Shaping an antibody against TusB

The surface covered by this antibody Fv ran from the end of a helix across neighbouring strands and loops of the sulfur relay protein TusB from Endozoicomonas. All structures and outcomes here came from computation, not from experiment.

Target sequence: MATLHTVNKTGQPLELCLRALNAGDNVLLLEEGVYALYEASDVLSDLLKHVAVYVLEADVLARGMTNRDNLDIGMVDYQGFVELTEANDKVVSWF

Starting binder: VH: QVQLVQSGAEVKKPGASVKVSCKAFGYSLTLLFMHWVRQAPGQGLEWVGWINPKSGKTNYAQKFQGRVTMTRDTSISTAYMELSRLRSDDTAVYYCARRGDTPNSFAIWGQGTMVTVSS VL: DIQMTQSPSSVSASVGDRVTIACRASESIYSFLNWYQQRPGKAPQLLIYAASNLQSGVPSRFSGSGSGTDFTLTINSLQPEDFATYYCQQYDKLPWTFGGGTKLEIK

This is the structural model for those sequences.
Amino acid sequence: MATLHTVNKTGQPLELCLRALNAGDNVLLLEEGVYALYEASDVLSDLLKHVAVYVLEADVLARGMTNRDNLDIGMVDYQGFVELTEANDKVVSWF
Amino acid sequence: QVQLVQSGAEVKKPGASVKVSCKAFGYSLTLLFMHWVRQAPGQGLEWVGWINPKSGKTNYAQKFQGRVTMTRDTSISTAYMELSRLRSDDTAVYYCARRGDTPNSFAIWGQGTMVTVSS
Amino acid sequence: DIQMTQSPSSVSASVGDRVTIACRASESIYSFLNWYQQRPGKAPQLLIYAASNLQSGVPSRFSGSGSGTDFTLTINSLQPEDFATYYCQQYDKLPWTFGGGTKLEIK
Repeated sequence: MATLHTVNKTGQPLELCLRALNAGDNVLLLEEGVYALYEASDVLSDLLKHVAVYVLEADVLARGMTNRDNLDIGMVDYQGFVELTEANDKVVSWF
Repeated sequence: QVQLVQSGAEVKKPGASVKVSCKAFGYSLTLLFMHWVRQAPGQGLEWVGWINPKSGKTNYAQKFQGRVTMTRDTSISTAYMELSRLRSDDTAVYYCARRGDTPNSFAIWGQGTMVTVSS
Repeated sequence: DIQMTQSPSSVSASVGDRVTIACRASESIYSFLNWYQQRPGKAPQLLIYAASNLQSGVPSRFSGSGSGTDFTLTINSLQPEDFATYYCQQYDKLPWTFGGGTKLEIK
């Protein structure tokens, strides 16, 4: 059984999410959670070794951000968000 | 589901170049890295490099640095690998591959492109 | 570069047997290791990711274990379709590197 973890903020919400991950889970960074691309790059590098990681494209673009070129983090639009939700058994939000 | 379809087999002479294409089919919600892996006849697997199709940034195994060029055309969902100054020991099947929903694992592979380098 | 060493290079076994394949890294890769199966003439297929996690759709007779430098793929109760070549691959550090392969043949 797989969980999609949505992360709305960096810091403690992200840290608590990391402790709850199981094999096969996915992480989606959205809203202010996308700032992890800048603020938590080392954390994301380690996270990608354990789970697949995605960011919501709209939230990245709205903040004028660039993705890390050397990290294989998926960019999803709103349809992609729906598909991630459907591909997982449940969704847990961290905010 | 994403499916990777590669260009057909190629026969080349030493010193020539070859360009292999890899087209992604199916609805893709992400621009994930495309990796290239080769396998000489009767031999094991060898990672060649990756391209980030969003930015065009690449990373090549040092063995191929200076001879390999990876590019992409996002408008047709196609990645390319060009290998120049071919030698007979470049004879191999060249695969494109990418991850699925698991970390850093090649869950999706193209069918392979045989490149034969002979006089 | 991290060197990956597989043993044995080949093994002969019968349907129903239990087979163990070893993979050793030249330095610690923690648990960042994948296993692939390759049938003749086909692309590799992912079996196991992160040392011990079964890829979706892979039969439960396959299992992986190990961490650090020493890893094992185990196949319980071999089936005819399991006769193939198996590769380990590390993803701790670029360049990604593969083991030399273990060919599993019918006895």

H: and L: mark the binder's heavy and light chains, and unprefixed residues are the target's. Numbering is sequential along each chain, not an antibody scheme. Each variant was built on and compared with the baseline, the best design so far.

1. The takeaway for H:S55P with L:Y49R was that predicted binding deteriorated. H:S55 had only grazed D69, and L:Y49 had brushed A23 and G24. The variant could not be placed reliably, so those faint contacts explained little. The starting design remained the baseline.

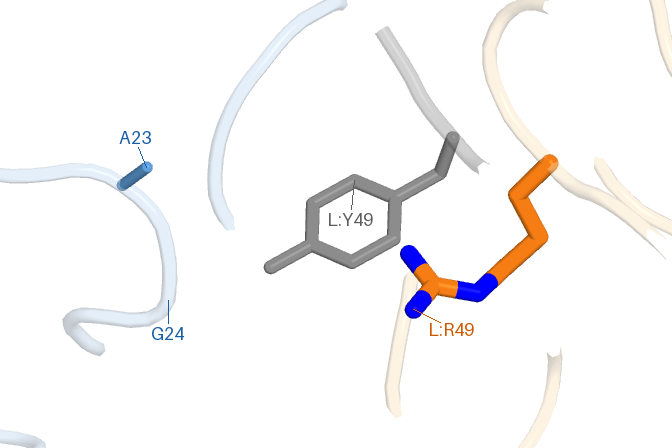
L:Y49R is shown near A23 and G24, with the old side chain gray, the new one orange and target residues blue. Throughout, dashed lines are the polar contacts of just the one model drawn; only those that persist from model to model count as bonds in the text.

2. The binder received H:S55Y and L:F32H, and the predicted outcome was a steep decline. H:S55 had skimmed D69, while L:F32 had rested against K49 and H50. No dependable complex emerged. A more polar ring may have packed less well there, though the added tyrosine could also have been responsible.

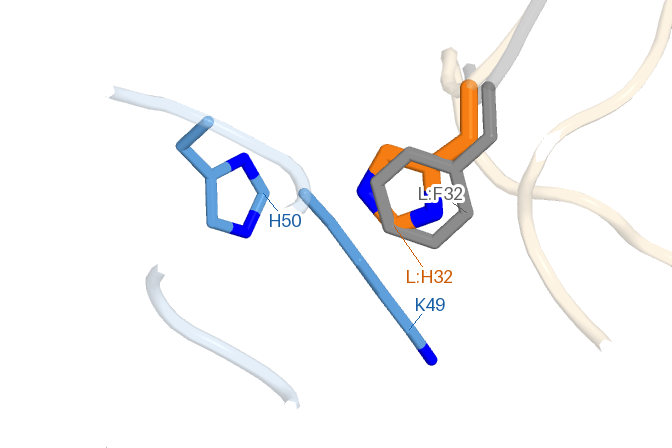
L:F32H is shown beside K49 and H50.

3. Under H:L31G and H:L32H, the modelled interface became stronger. Where leucine had scarcely reached M75, H:G31 made a backbone-to-backbone hydrogen bond, perhaps because glycine let the loop approach. H:H32 only brushed Y54 and G74, loosening the earlier packing on G74. Elsewhere, H:N52 and H:K57 engaged N70, and H:F33 lost its backbone bond to D72. Both changes entered the baseline.

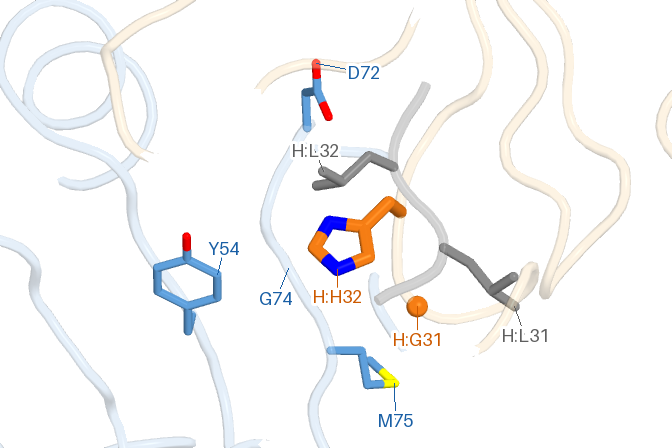
H:L31G and H:L32H are shown with Y54, D72, G74 and M75.

4. The variant with L:F32K and L:Y49I showed greatly reduced predicted binding. In the baseline, L:F32 lay against K49 and H50, and L:Y49 hydrogen-bonded to the G24 backbone. The new arrangement was uncertain, but lysine may have repelled K49, and isoleucine had no hydroxyl to offer.

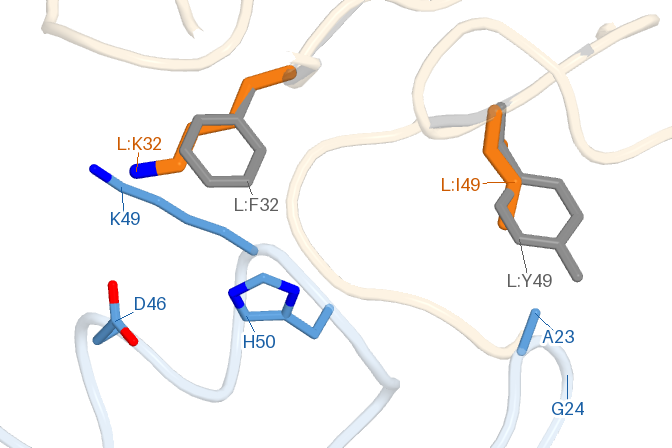
L:F32K and L:Y49I are overlaid on the earlier pose near A23, G24, D46, K49 and H50.

5. The computed verdict on L:Y49S with L:Y91W was sharply reduced binding. L:Y49 had bonded to the G24 backbone, while L:Y91 had both packed against K49 and bonded to its backbone. No trustworthy placement was found. Serine was possibly too short, or tryptophan too broad, to preserve that fit.

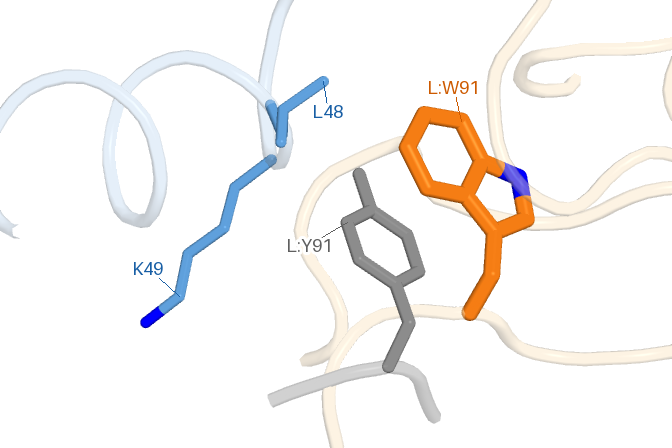
L:Y91W is shown beside L48 and K49.

6. The changes H:F33R and L:D92E were made, and the expected result was a large drop in binding. H:F33 had covered N70, L71 and D72, and L:D92 had held K49 through a salt bridge and a backbone hydrogen bond. The variant's position was unresolved. Glutamate kept the charge but may have overreached, while arginine gave up a hydrophobic face.

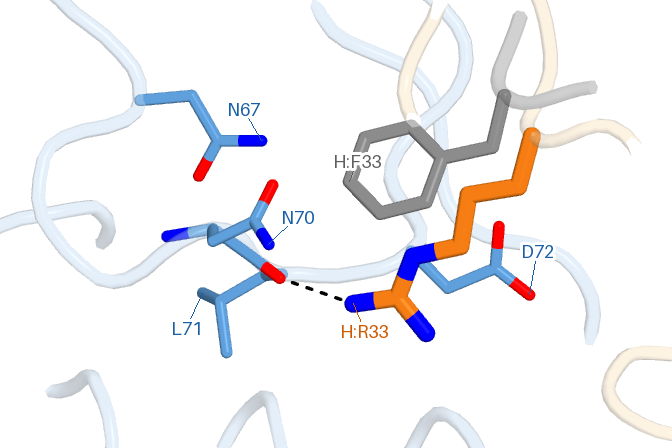
H:F33R is shown with N67, N70, L71 and D72.

7. With H:F33M and L:F32Y, the predicted interface grew weaker. Methionine retained N70 and D72 but lost L71. Tyrosine kept the packing on K49 and H50 and added a hydrogen bond to H50, while H:W50 reached N70. These contacts did not readily explain the decline.

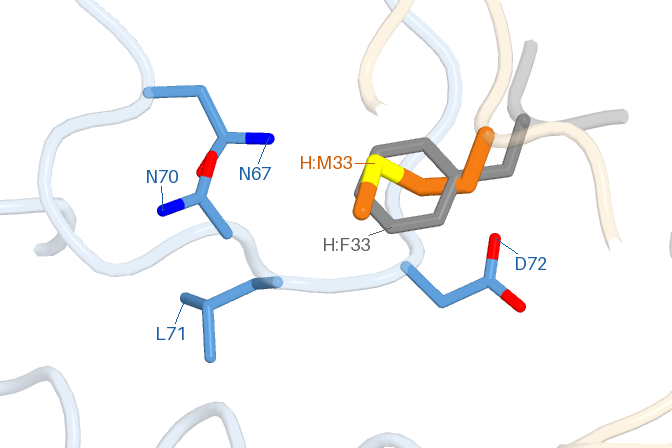
H:F33M is shown with N67, N70, L71 and D72.

8. The H:G31F and H:F33W variant showed far poorer modelled binding. H:G31 had bonded to the M75 backbone, and H:F33 had lain along N70 to D72. Enlarging both may have crowded this close approach, though there was no reliable structure to confirm it.

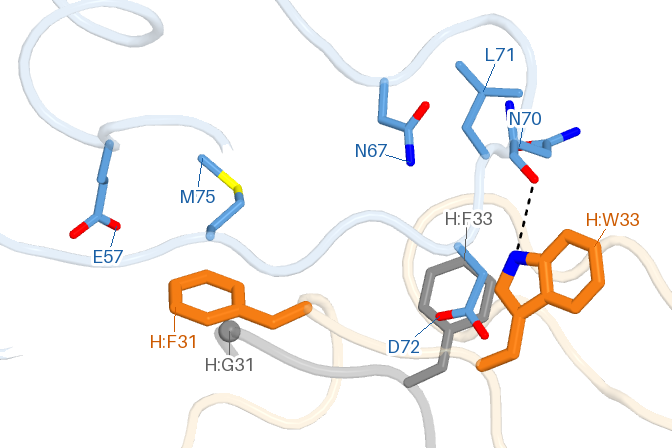
H:G31F and H:F33W are shown among E57, N67, N70, L71, D72 and M75.

9. For H:F33L with H:D101G, the takeaway was that predicted binding improved. Leucine kept only the D72 packing. Glycine gave up a backbone hydrogen bond to N26 and merely skirted N26, A52 and Y54. Meanwhile, H:H32 settled onto G74, H:W50 onto N70, and H:R99 bonded to the L48 backbone, suggesting that the loops had reseated. This became the baseline.

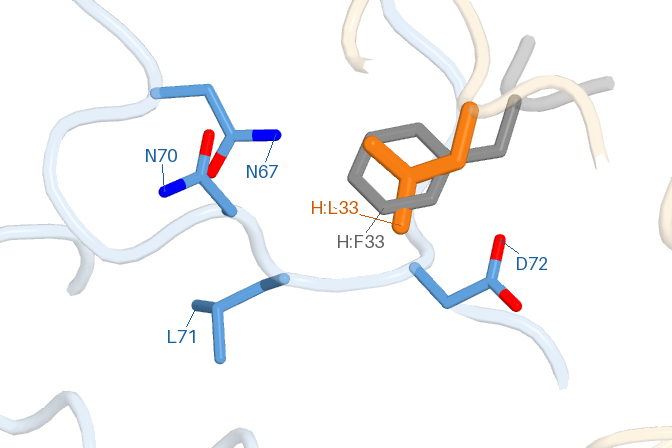
H:F33L is shown with N67, N70, L71 and D72.

10. The binder took on H:L33F and H:G101N, with essentially no change in predicted binding. Phenylalanine regained N70 and L71, and asparagine bonded to N26 and Y54, but H:H32 left G74 and H:R99 left L48. Because only H:D101N separated this design from variant 3, the preceding gain probably came from removing aspartate, a charge costly to bury. The baseline stayed.

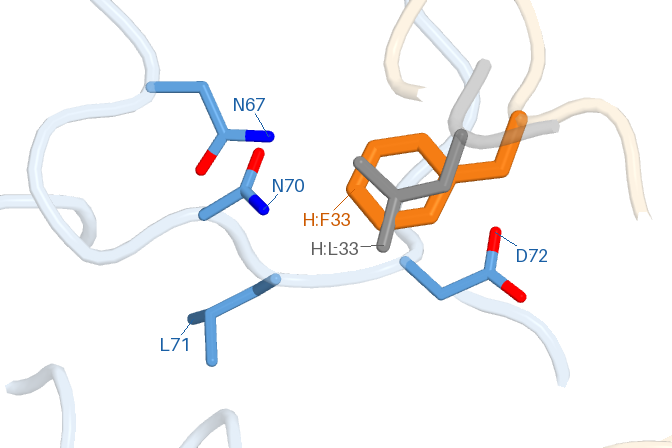
H:L33F is shown with N67, N70, L71 and D72.

11. Under H:L33Y and H:H35F, the computed interface became much weaker. Both original residues had met D72, leucine by packing and histidine by a hydrogen bond. No convincing complex was obtained. Phenylalanine could not supply that bond, which may have left the acid poorly partnered.

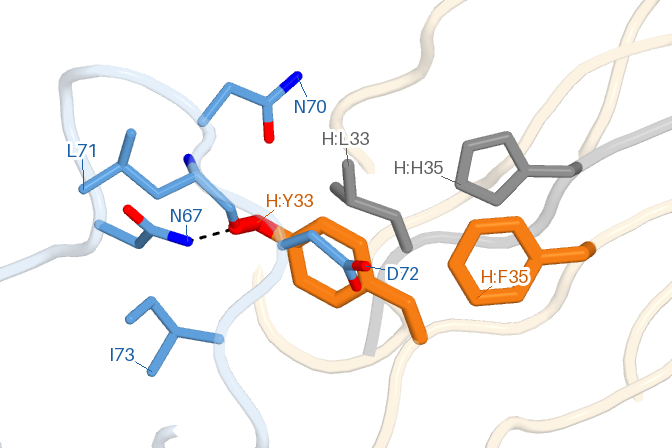
H:L33Y and H:H35F are shown with N67, N70, L71, D72 and I73.

12. The variant carrying H:N52S and L:D92Q showed severely reduced binding in the prediction. H:N52 had hydrogen-bonded to N70, and L:D92 had paired with the charge of K49. The new contacts were unclear, but serine may have fallen short, and neutral glutamine could not form a salt bridge.

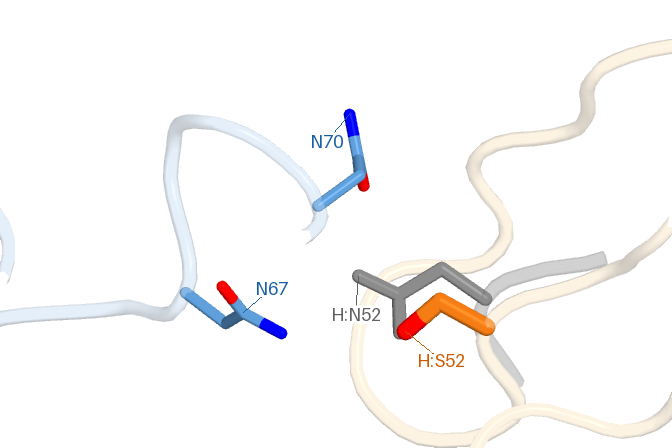
H:N52S is overlaid on the earlier pose near N67 and N70.

13. The verdict on H:K57E with H:A107L was improved predicted binding. Lysine had simply leaned on N70, whereas glutamate hydrogen-bonded to it, a plausible match for an amide. Neither residue at H:107 touched the target steadily, although an indirect contribution remained possible. L:Y49 also gained packing on A23, while H:R99 and H:P103 lost packing on L48 and K49, respectively. Both changes were carried forward.

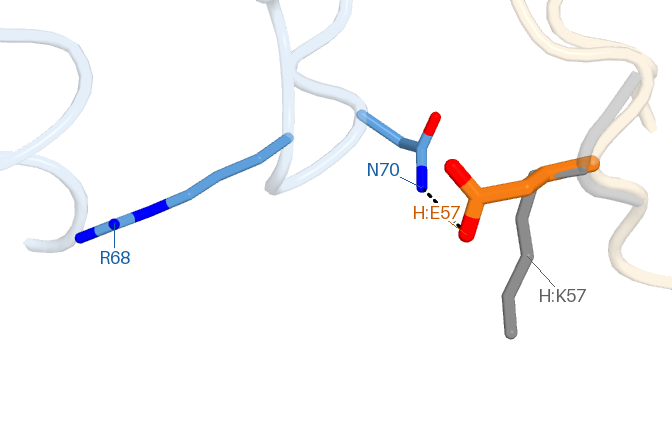
H:K57E is shown beside R68 and N70.

14. H:H35R and L:Y49M were introduced, and the modelled outcome was a decline in binding. Arginine turned the hydrogen bond with D72 into a salt bridge, but H:L33 lost its packing there. Methionine abandoned A23 and G24 and only grazed K49 and H50. Those losses apparently outweighed the new charge pairing.

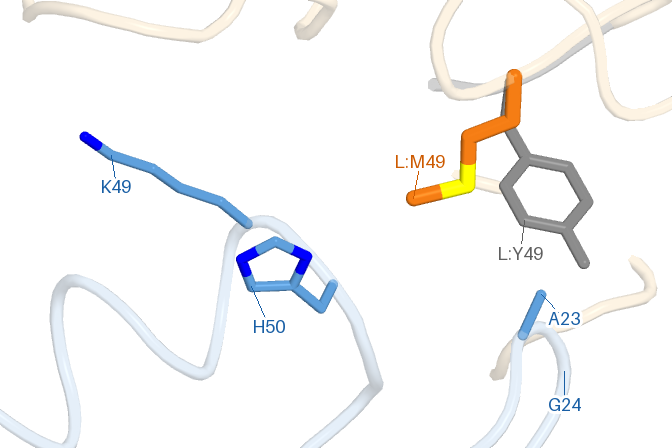
L:Y49M is shown with A23, G24, K49 and H50.

15. With H:P103Y and H:N104Y, the interface was predicted to weaken. Proline had made no lasting contact, and asparagine had just reached H50. H:Y103 brushed N26 and A52, while H:Y104 packed against H50 and V51 and bonded to the K49 and H50 backbones. The richer contacts left the result unexplained.

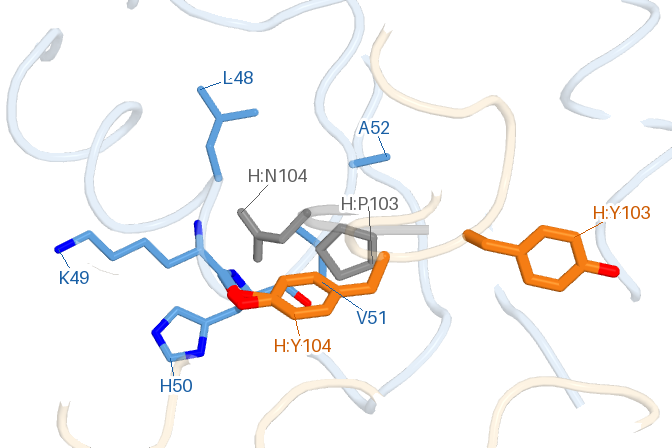
H:P103Y and H:N104Y are shown along L48 to A52, with the old binder laid onto the new pose.

16. The H:G31V and H:P103Q variant showed much lower expected binding. Valine kept the M75 backbone bond and added packing on G74 and M75, while glutamine grazed A52 where proline had held nothing. However, H:H32 lost its packing on G74, as did L:Y49 on A23. The contacts hardly accounted for so large a fall.

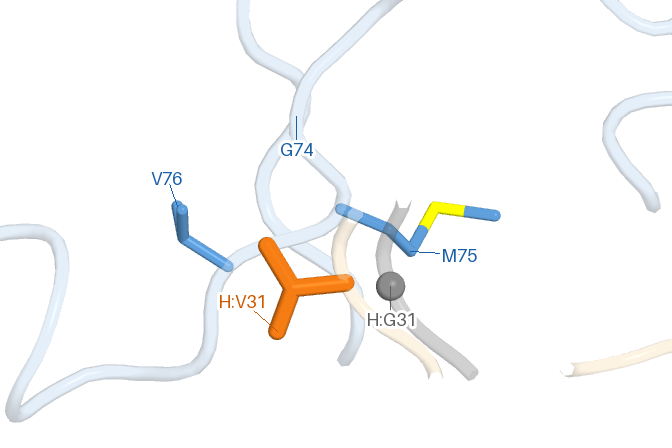
H:G31V is shown beside G74, M75 and V76.

17. For H:G31W with H:G100V, the computed verdict was reduced binding. Tryptophan traded the M75 backbone bond for bonds to N67 and I73, and nestled among L37, V55, V60, T66, N67 and M75. Valine met G74, whereas glycine had skimmed A52 and Y54. Yet H:L33 lost D72, and H:R99 lost its bonds to the L48 and V51 backbones, suggesting that filling one pocket displaced other anchors.

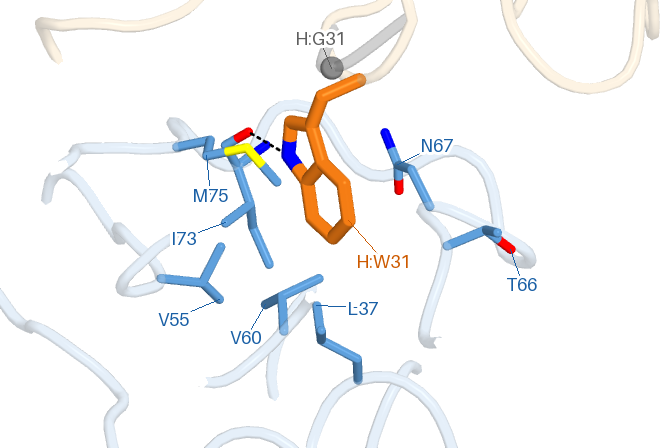
H:G31W is shown among L37, V55, V60, T66, N67, I73 and M75, with the old binder laid onto the new pose.

The best design was variant 13, predicted to bind far better than the start, with a confidently modelled interface. It carried H:L31G, H:L32H, H:F33L, H:K57E, H:D101G and H:A107L.

Final binder: VH: QVQLVQSGAEVKKPGASVKVSCKAFGYSLTGHLMHWVRQAPGQGLEWVGWINPKSGETNYAQKFQGRVTMTRDTSISTAYMELSRLRSDDTAVYYCARRGGTPNSFLIWGQGTMVTVSS VL: DIQMTQSPSSVSASVGDRVTIACRASESIYSFLNWYQQRPGKAPQLLIYAASNLQSGVPSRFSGSGSGTDFTLTINSLQPEDFATYYCQQYDKLPWTFGGGTKLEIK

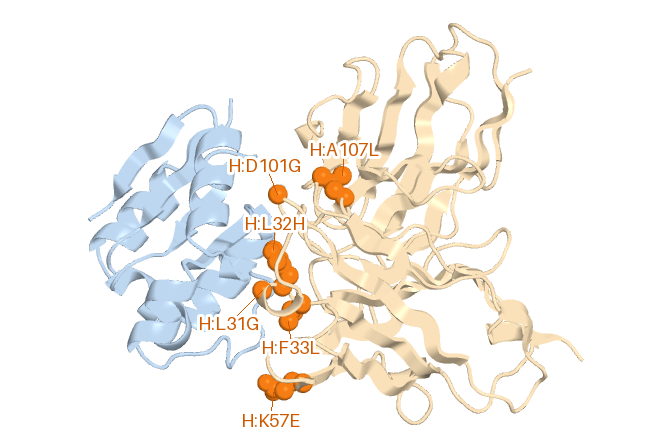
The whole final complex is shown with the target pale blue, the binder pale orange and side chains differing from the start as orange spheres.

So what did this target want? Changes came in pairs, so most individual preferences remained inferences. Around K49 and H50, the predictions favored phenylalanine at L:32, tyrosine at L:91 and the short acid L:D92, with L:Y49 reaching A23 and G24 and H:R99 holding the L48 and V51 backbones. Along N70 to D72, they favored leucine or phenylalanine at H:33 and the ring of H:W50, surrounded by the hydrogen-bonding side chains H:H35, H:N52 and H:E57. They also favored glycine at H:31 against M75, histidine at H:32 over G74, and neutral glycine or asparagine at H:101. The things to avoid appeared to be bulk at H:31, an acid at H:101, replacement of the light chain's contacting aromatics, and new contacts bought at the expense of established ones.